The target is the bacterial LexA repressor.

Target sequence: MKSANLTPKQKKIFDFITSFYDKEGYAPSLAEIANKFKKSTTTIYQYVETLKEKGVLTKEDNTWRGISLSSGKSNIFLLGYIAAGEPIEAISNPESVDAPTSMLSGGGLHYALKVKGNSMVDEGIYDGDTVIIHRQETATNGQKVVALINGNEATLKKIYKEKSGFRLQPANSSIKPMFVKQLELRGAVVGIIRKDI

Starting nanobody, numbered sequentially along its chain: QVQLQESGGGLVQPGGSLRLSCAASGDTSSIIEIGWYRQSPGKQRELVATIWFPGATDHVYSVKGRFTISRENAKNAWYLQMNSLKPEDTGVYYCHAWFRSWSTSWGQGTQVTVSS

Predicted starting complex, target first:
Amino acid sequence: MKSANLTPKQKKIFDFITSFYDKEGYAPSLAEIANKFKKSTTTIYQYVETLKEKGVLTKEDNTWRGISLSSGKSNIFLLGYIAAGEPIEAISNPESVDAPTSMLSGGGLHYALKVKGNSMVDEGIYDGDTVIIHRQETATNGQKVVALINGNEATLKKIYKEKSGFRLQPANSSIKPMFVKQLELRGAVVGIIRKDI
Amino acid sequence: QVQLQESGGGLVQPGGSLRLSCAASGDTSSIIEIGWYRQSPGKQRELVATIWFPGATDHVYSVKGRFTISRENAKNAWYLQMNSLKPEDTGVYYCHAWFRSWSTSWGQGTQVTVSS
């Protein structure tokens, strides 16, 4: 992990932003930073712009607290193991998963599941794959989703809304689709991470 | 069976604040995630914020910087602090639990109304 070249004053401000984020779950406002360092908000704006130019911060123009860390790491946790037709097996002590930010939908919440066994090979998904899932309660036709059917059985298939329920379409065209009247969405698949080919 | 009870909703003016509480009863040791969802009139229920054991949090973009999910360590209670409230934040807010079994439980909901 490459660190930016920060002056001592720049580092103090960056460290405060980081510590505040770790404690509060959001970045401090320019006013809060200015109060901490007994500087004008104009002066703090200059420091934040410099930190942004050095690539250690990003700032989203449409939010009051738009400062974000540019670490490149995502806040995604591996929450369980998935196999088709089985209950999802939860992980008691979830660990973070490194996923490229380009894989993620901007502003959305994501989680990961690890594939256990070979029940999903017809989806092109193999034992040990890490599936990245966008948390969402609805899906559009043709999205590949993680869903629970029959109360607790996991499935990972493309979903289509139909008059009498849902069609769950396997990626392998030689496999018959499944029709269900009800399902519980657990999100849409946005990517797969495979370490060993 | 775990039961979830929300409280703290109400009527508030734009720019105001509310703190929602979610109290869990029963065996809470199987809870792996608490989420807050909201359902605006005429819209589907949407996830707003989550907290995972051992305390990792995440928030959707539209509330990031305004809402904070937290847990009171000594109690089986979770909170959603909502600051700088806007009329579009109006809706019914639900506490939601994921369990180790990946089953879920919903609270009954609490109404939040943001209007002048």

Every structure and every effect on binding reported here is computed, not measured.

Q: In round 1, in what direction, if any, do Glu33Ala and Asp58Glu move predicted binding?

A: Neither way; it stays about level. Ala33 in CDR1 gives up a salt bridge to target Arg135, while the longer Glu58 in CDR2 keeps target Leu109 and reaches Asn75 in a shifted pose. The effects may cancel, or both may be small. The starting design remains the reference, the best so far, on which each round builds.

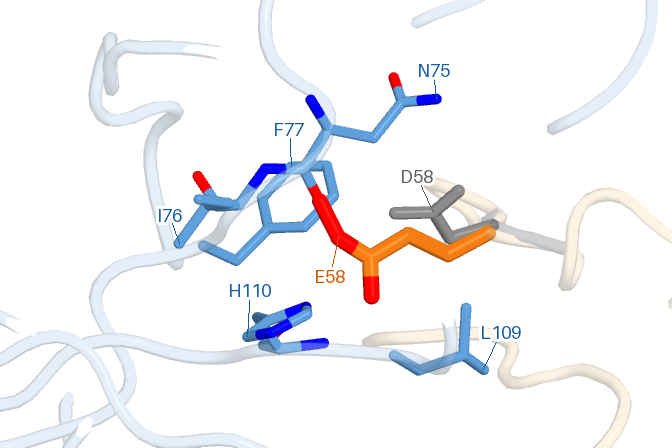
Asp58Glu near target Asn75, Phe77 and Leu109, with the old side chain gray, the new one orange and target residues blue. Each close-up shows one of several predicted models, with close polar atoms joined by dashes; a bond that most other predictions lack is treated as absent in the text.

Q: If the reference acquires Asp58Tyr and Ser101Gly in round 2, which way does binding move?

A: Downward, most likely, and no reliable pose emerges. Asp58 lies against target Leu109, where a ring may fit poorly. Ser101 has no steady contact, but glycine could loosen CDR3. Both mutations are discarded.

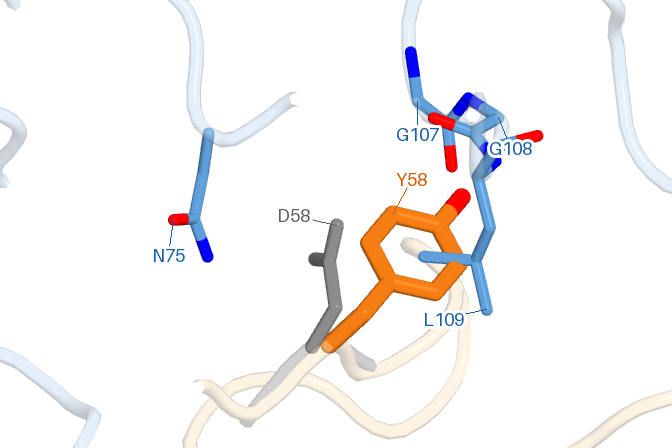
Asp58Tyr laid onto the earlier pose, near target Gly108 and Leu109.

Q: Would dropping Phe53Ile, round 3, from the panel mean missing a better binder?

A: No, it is predicted to bind about the same. Phe53 in CDR2 only grazes target Ser92 and Pro94, and isoleucine finds no lasting partner. As the pose shifts, binder His59 replaces Ala56 against target Phe77, and some packing on target Leu109 and Arg135 goes. The reference stands.

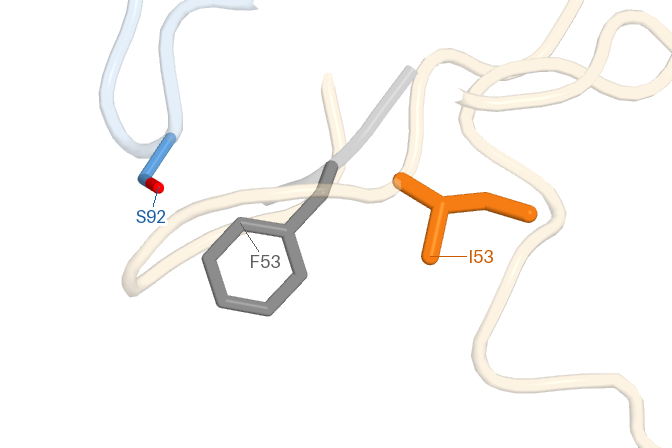
Phe53Ile near target Ser92.

Q: Are His59Arg and Trp98Gln, round 4, a gain or a loss for binding?

A: A predicted loss, with no trustworthy pose. His59 in CDR2 merely brushes target Leu109, whereas Trp98 in CDR3 rests against target Tyr111, Arg135 and Arg186. Losing a broad ring suited to aromatic and arginine neighbours is the likelier cause, though neither mutation is tested alone. Neither is kept.

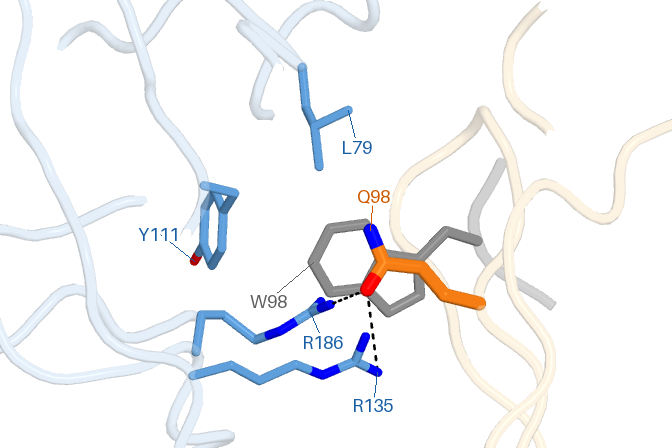
Trp98Gln near target Tyr111, Arg135 and Arg186.

Q: In round 5, where does Arg100Tyr take predicted binding?

A: Upward. Arg100 in CDR3 packs against target Ala90 and Ser92 and hydrogen-bonds to the latter, while tyrosine only skims that loop, so local contacts do not explain the gain. It may come from the shifted pose: binder Ile32 gains target Leu79 and binder Trp52 gains target Leu109 and Tyr111, although binder Leu47 and Ala56 lose contacts. This design becomes the reference.

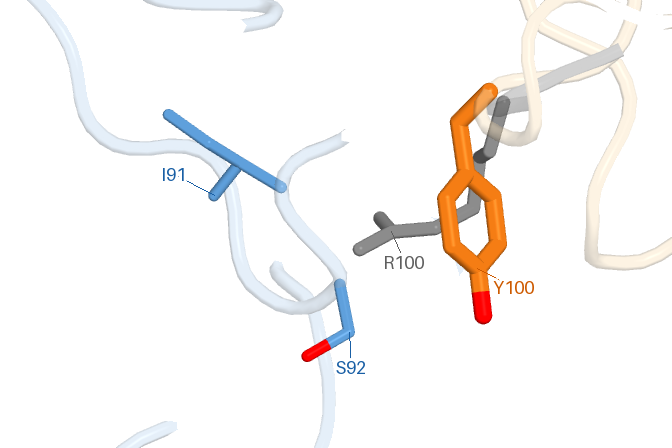
Arg100Tyr near target Ile91 and Ser92, with the old binder laid onto the new pose.

Q: Suppose round 6 adds His96Asn and Trp102Tyr. Which way does binding go?

A: Sharply downward, most likely, and the pose becomes uncertain. In the reference's CDR3, His96 hydrogen-bonds to target Glu184. Trp102 fills a largely hydrophobic pocket of target Leu79, Ile88, Ala90, Tyr111, Leu113, Val146, Ala154 and Arg186, and hydrogen-bonds to the Leu79 backbone. Tyrosine is smaller and places its polar group differently, but either mutation could be responsible. Both are discarded.

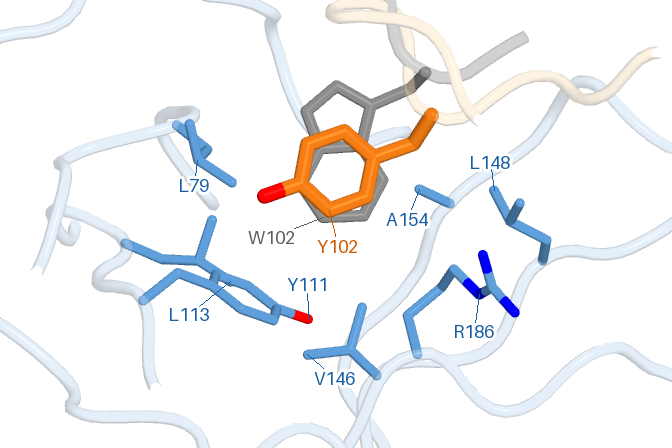
Trp102Tyr laid onto the earlier pose, among target Leu79, Tyr111, Leu113 and Val146.

Q: If I leave out Trp102Phe, round 7, do I miss a better binder?

A: No, drop it; predicted binding declines. Phenylalanine keeps much of the pocket packing and makes a backbone hydrogen bond to target Arg186. It misses target Val146 and Ala154, however, and has no ring NH to offer the target's Leu79 backbone. This lone mutation suggests that tryptophan's size, its hydrogen bond or both matter.

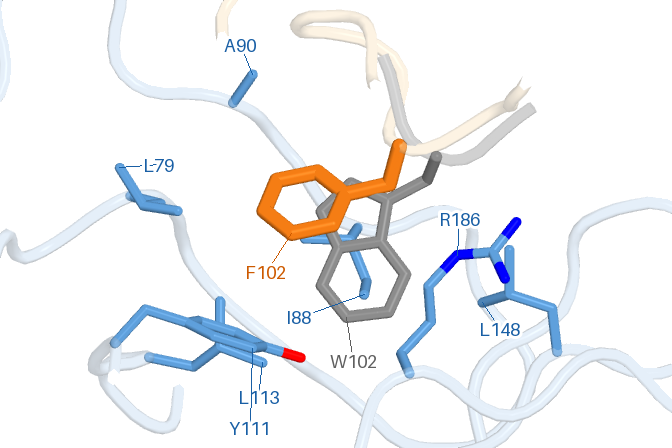
Trp102Phe among target Leu79, Ile88, Tyr111 and Leu113.

Q: Do Pro54Asp and Asp58Glu, round 8, bring a gain or a loss?

A: A predicted gain. In CDR2, Pro54 has no stable contact, whereas Asp54 meets target Phe77 in an adjusted pose. Glu58 lies against target Leu109, as aspartate does. Removing proline may let the loop settle, but the credit cannot be divided. The new reference carries both mutations alongside Tyr100.

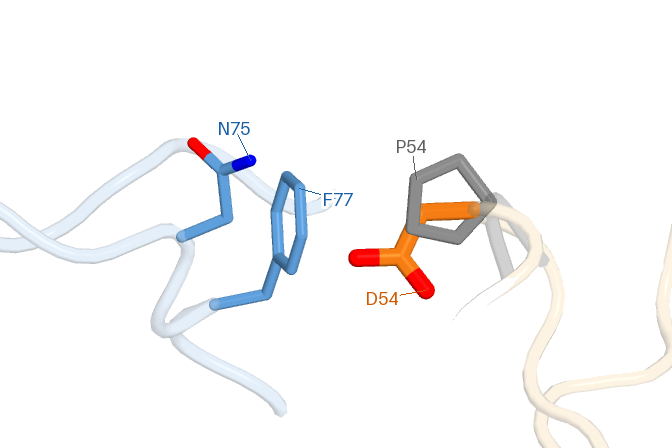
Pro54Asp near target Asn75 and Phe77, with the old binder laid onto the new pose.

Q: In round 9, how do His96Asp and Trp102Met move predicted binding?

A: Far downward, leaving no dependable pose. Aspartate would put a negative charge beside target Glu184, histidine's hydrogen-bond partner. Flexible methionine probably cannot fill tryptophan's pocket, which now includes target Leu148. Either could hurt, and neither is kept.

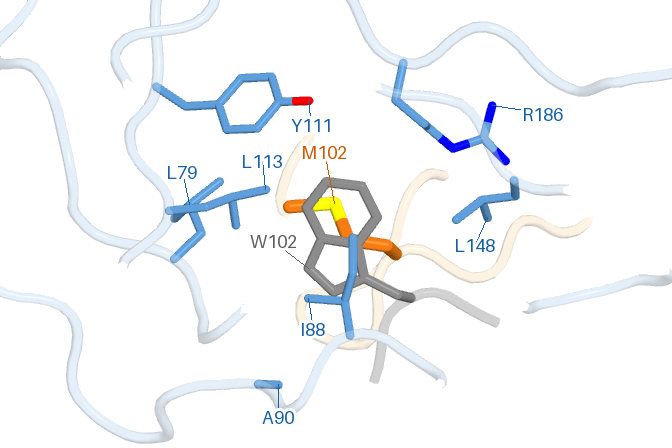
Trp102Met among target Leu79, Tyr111, Leu113 and Leu148.

Q: Were the reference to take on Ala56Ser and Trp102Leu in round 10, where would binding head?

A: Steeply downward, most likely. Position 56 in CDR2 only trades a glancing contact with target Leu109 for one with Lys73. Leu102 retains target Ile88, Tyr111, Leu113 and Arg186 but loses the rest of the pocket and the Leu79 hydrogen bond. Binder Glu33 also loses its salt bridge to target Arg186. An underfilled pocket is the probable cause, and the pair is discarded.

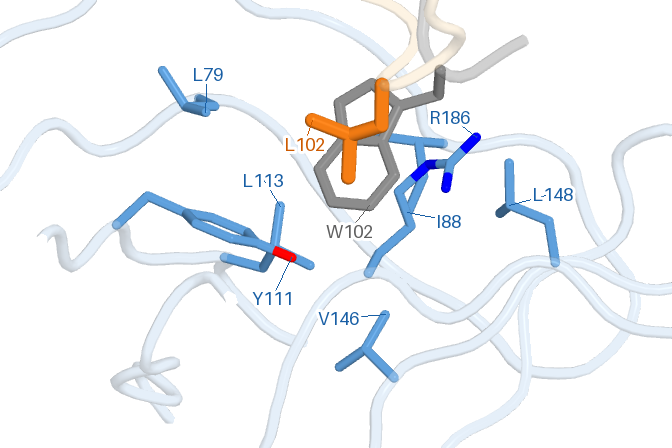
Trp102Leu among target Ile88, Tyr111, Leu113 and Arg186.

Q: I'm tempted to skip Ser103Met, round 11. Would I miss a better binder?

A: No, predicted binding is about the same. Ser103 in CDR3 touches target Asn152, and methionine holds no steady contact, suggesting that this contact contributes little. The reference keeps serine.

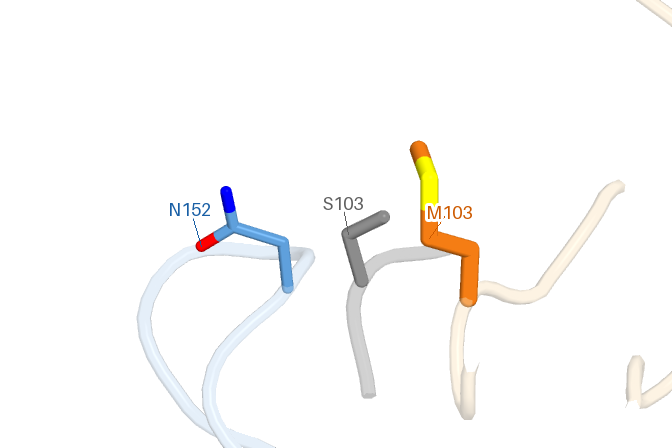
Ser103Met near target Asn152.

Q: Is round 12, Ala56Arg with Thr104Asn, a gain or a loss?

A: A predicted loss. Arg56 packs against target Leu109 and hydrogen-bonds to the target's Asn75 backbone. In CDR3, Asn104 hydrogen-bonds to target Arg186, but Thr104's backbone bond to target Asn152 disappears, as does the bridge from binder Glu33 to Arg186. The new bonds apparently fail to compensate, so the reference stays.

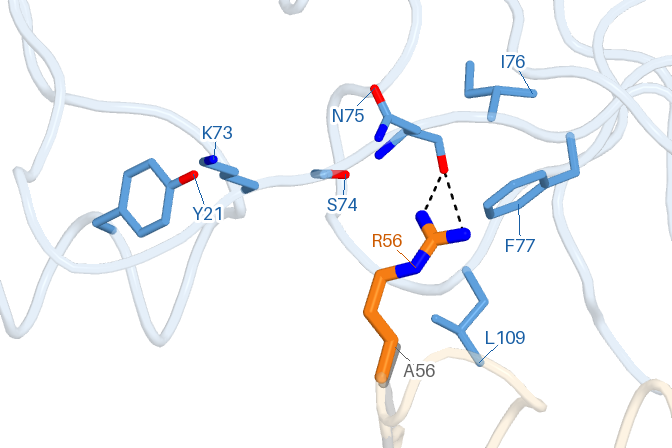
Ala56Arg near target Asn75 and Leu109.

Q: In round 13, which way do Trp52Phe and Thr57Gln push predicted binding?

A: Strongly downward, with no convincing pose. In CDR2, Trp52 spans target Leu79, Leu109, Tyr111 and Arg135, while Thr57 hardly reaches Leu109. A smaller ring may not cover that patch, though glutamine could share the blame. Neither is kept.

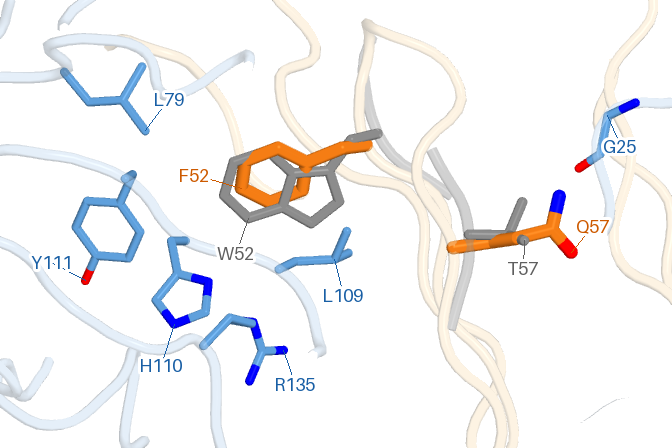
Trp52Phe and Thr57Gln laid onto the earlier pose, near target Leu79, Leu109, Tyr111 and Arg135.

Q: If round 14 gives the reference Phe53Tyr, what happens to binding?

A: It most likely falls. Phe53 now rests against target Phe77. Tyrosine keeps that contact and adds target Pro94, and binder Trp52 also reaches Phe77 as the pose shifts. These extra contacts do not explain the decline. Phenylalanine stays.

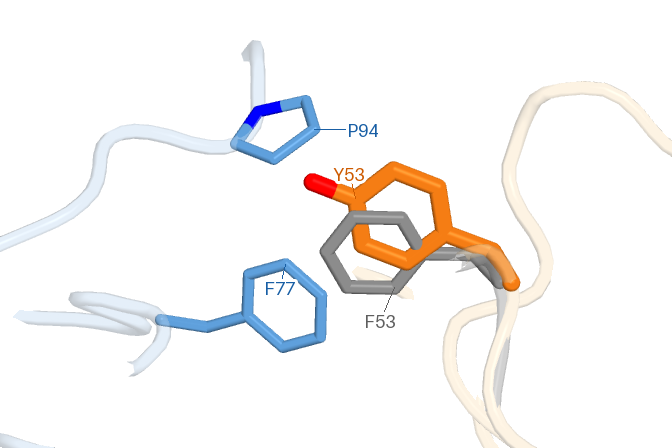
Phe53Tyr near target Phe77 and Pro94, with the old binder laid onto the new pose.

Q: Would omitting Asp54Glu with Trp102Leu, round 15, cost me a better binder?

A: No, drop them; predicted binding falls steeply. Glu54 keeps aspartate's contact with target Phe77, but Leu102 holds only target Ile88, Tyr111 and Arg186. Binder Trp52 loses target Leu79, and binder Glu33 loses its bridge to Arg186. A second large fall with leucine points toward the pocket, though again it is not tested alone.

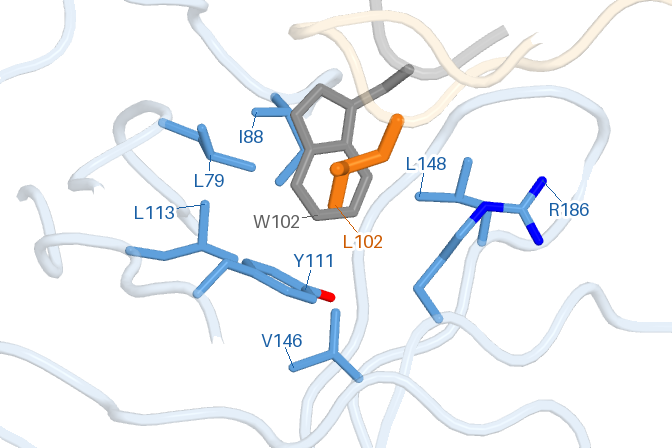
Trp102Leu among target Leu79, Ile88, Tyr111 and Arg186.

Q: Do Ser101Gly and Thr104Ser, round 16, amount to a gain or a loss?

A: A large predicted loss. Position 101 just grazes target Ala90 either way, and Ser104 hydrogen-bonds to target Glu184 in place of Thr104's backbone bond to Asn152. Binder Trp102 loses target Val146 and its Leu79 hydrogen bond, and binder Glu33 loses its Arg186 bridge. A more flexible CDR3 may seat the tryptophan poorly. Neither mutation is kept.

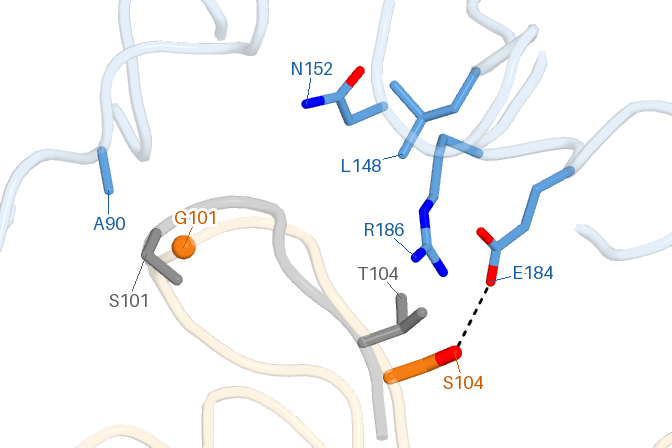
Ser101Gly and Thr104Ser near target Ala90, Asn152, Glu184 and Arg186.

The best design is the round 8 reference, carrying Pro54Asp, Asp58Glu and Arg100Tyr. It is predicted to bind far better than the start, with moderate confidence in the modelled interface.

Final sequence: QVQLQESGGGLVQPGGSLRLSCAASGDTSSIIEIGWYRQSPGKQRELVATIWFDGATEHVYSVKGRFTISRENAKNAWYLQMNSLKPEDTGVYYCHAWFYSWSTSWGQGTQVTVSS

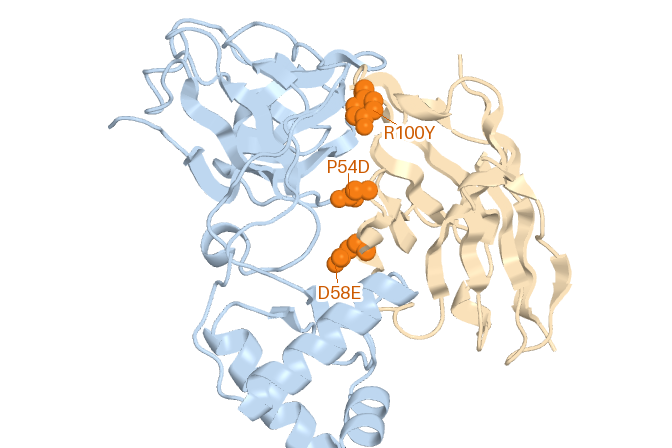
The final complex, with the target pale blue, the binder pale orange and side chains that differ from the start as orange spheres.

The predictions favor, above all, tryptophan at binder position 102, filling the target pocket around Leu79, Leu113 and Val146 and hydrogen-bonding to the Leu79 backbone. They also favor broad rings at 52 and 98 against target Tyr111 and the nearby arginines, and His96 facing target Glu184, although this evidence comes from paired mutations. Polar support comes from binder Glu33, bridging to target Arg135 and Arg186, and framework Tyr37, hydrogen-bonding to target Arg135 and Glu137.

Around that core, they favor Tyr100 by target Pro94, Phe53 and Asp54 against target Phe77, and Glu58 against target Leu109, while position 103 appears tolerant. Avoid smaller side chains at 102 and tyrosine at 53, and be wary of glycine at 101 or replacing Thr104, since every design with such a change is predicted to bind less well.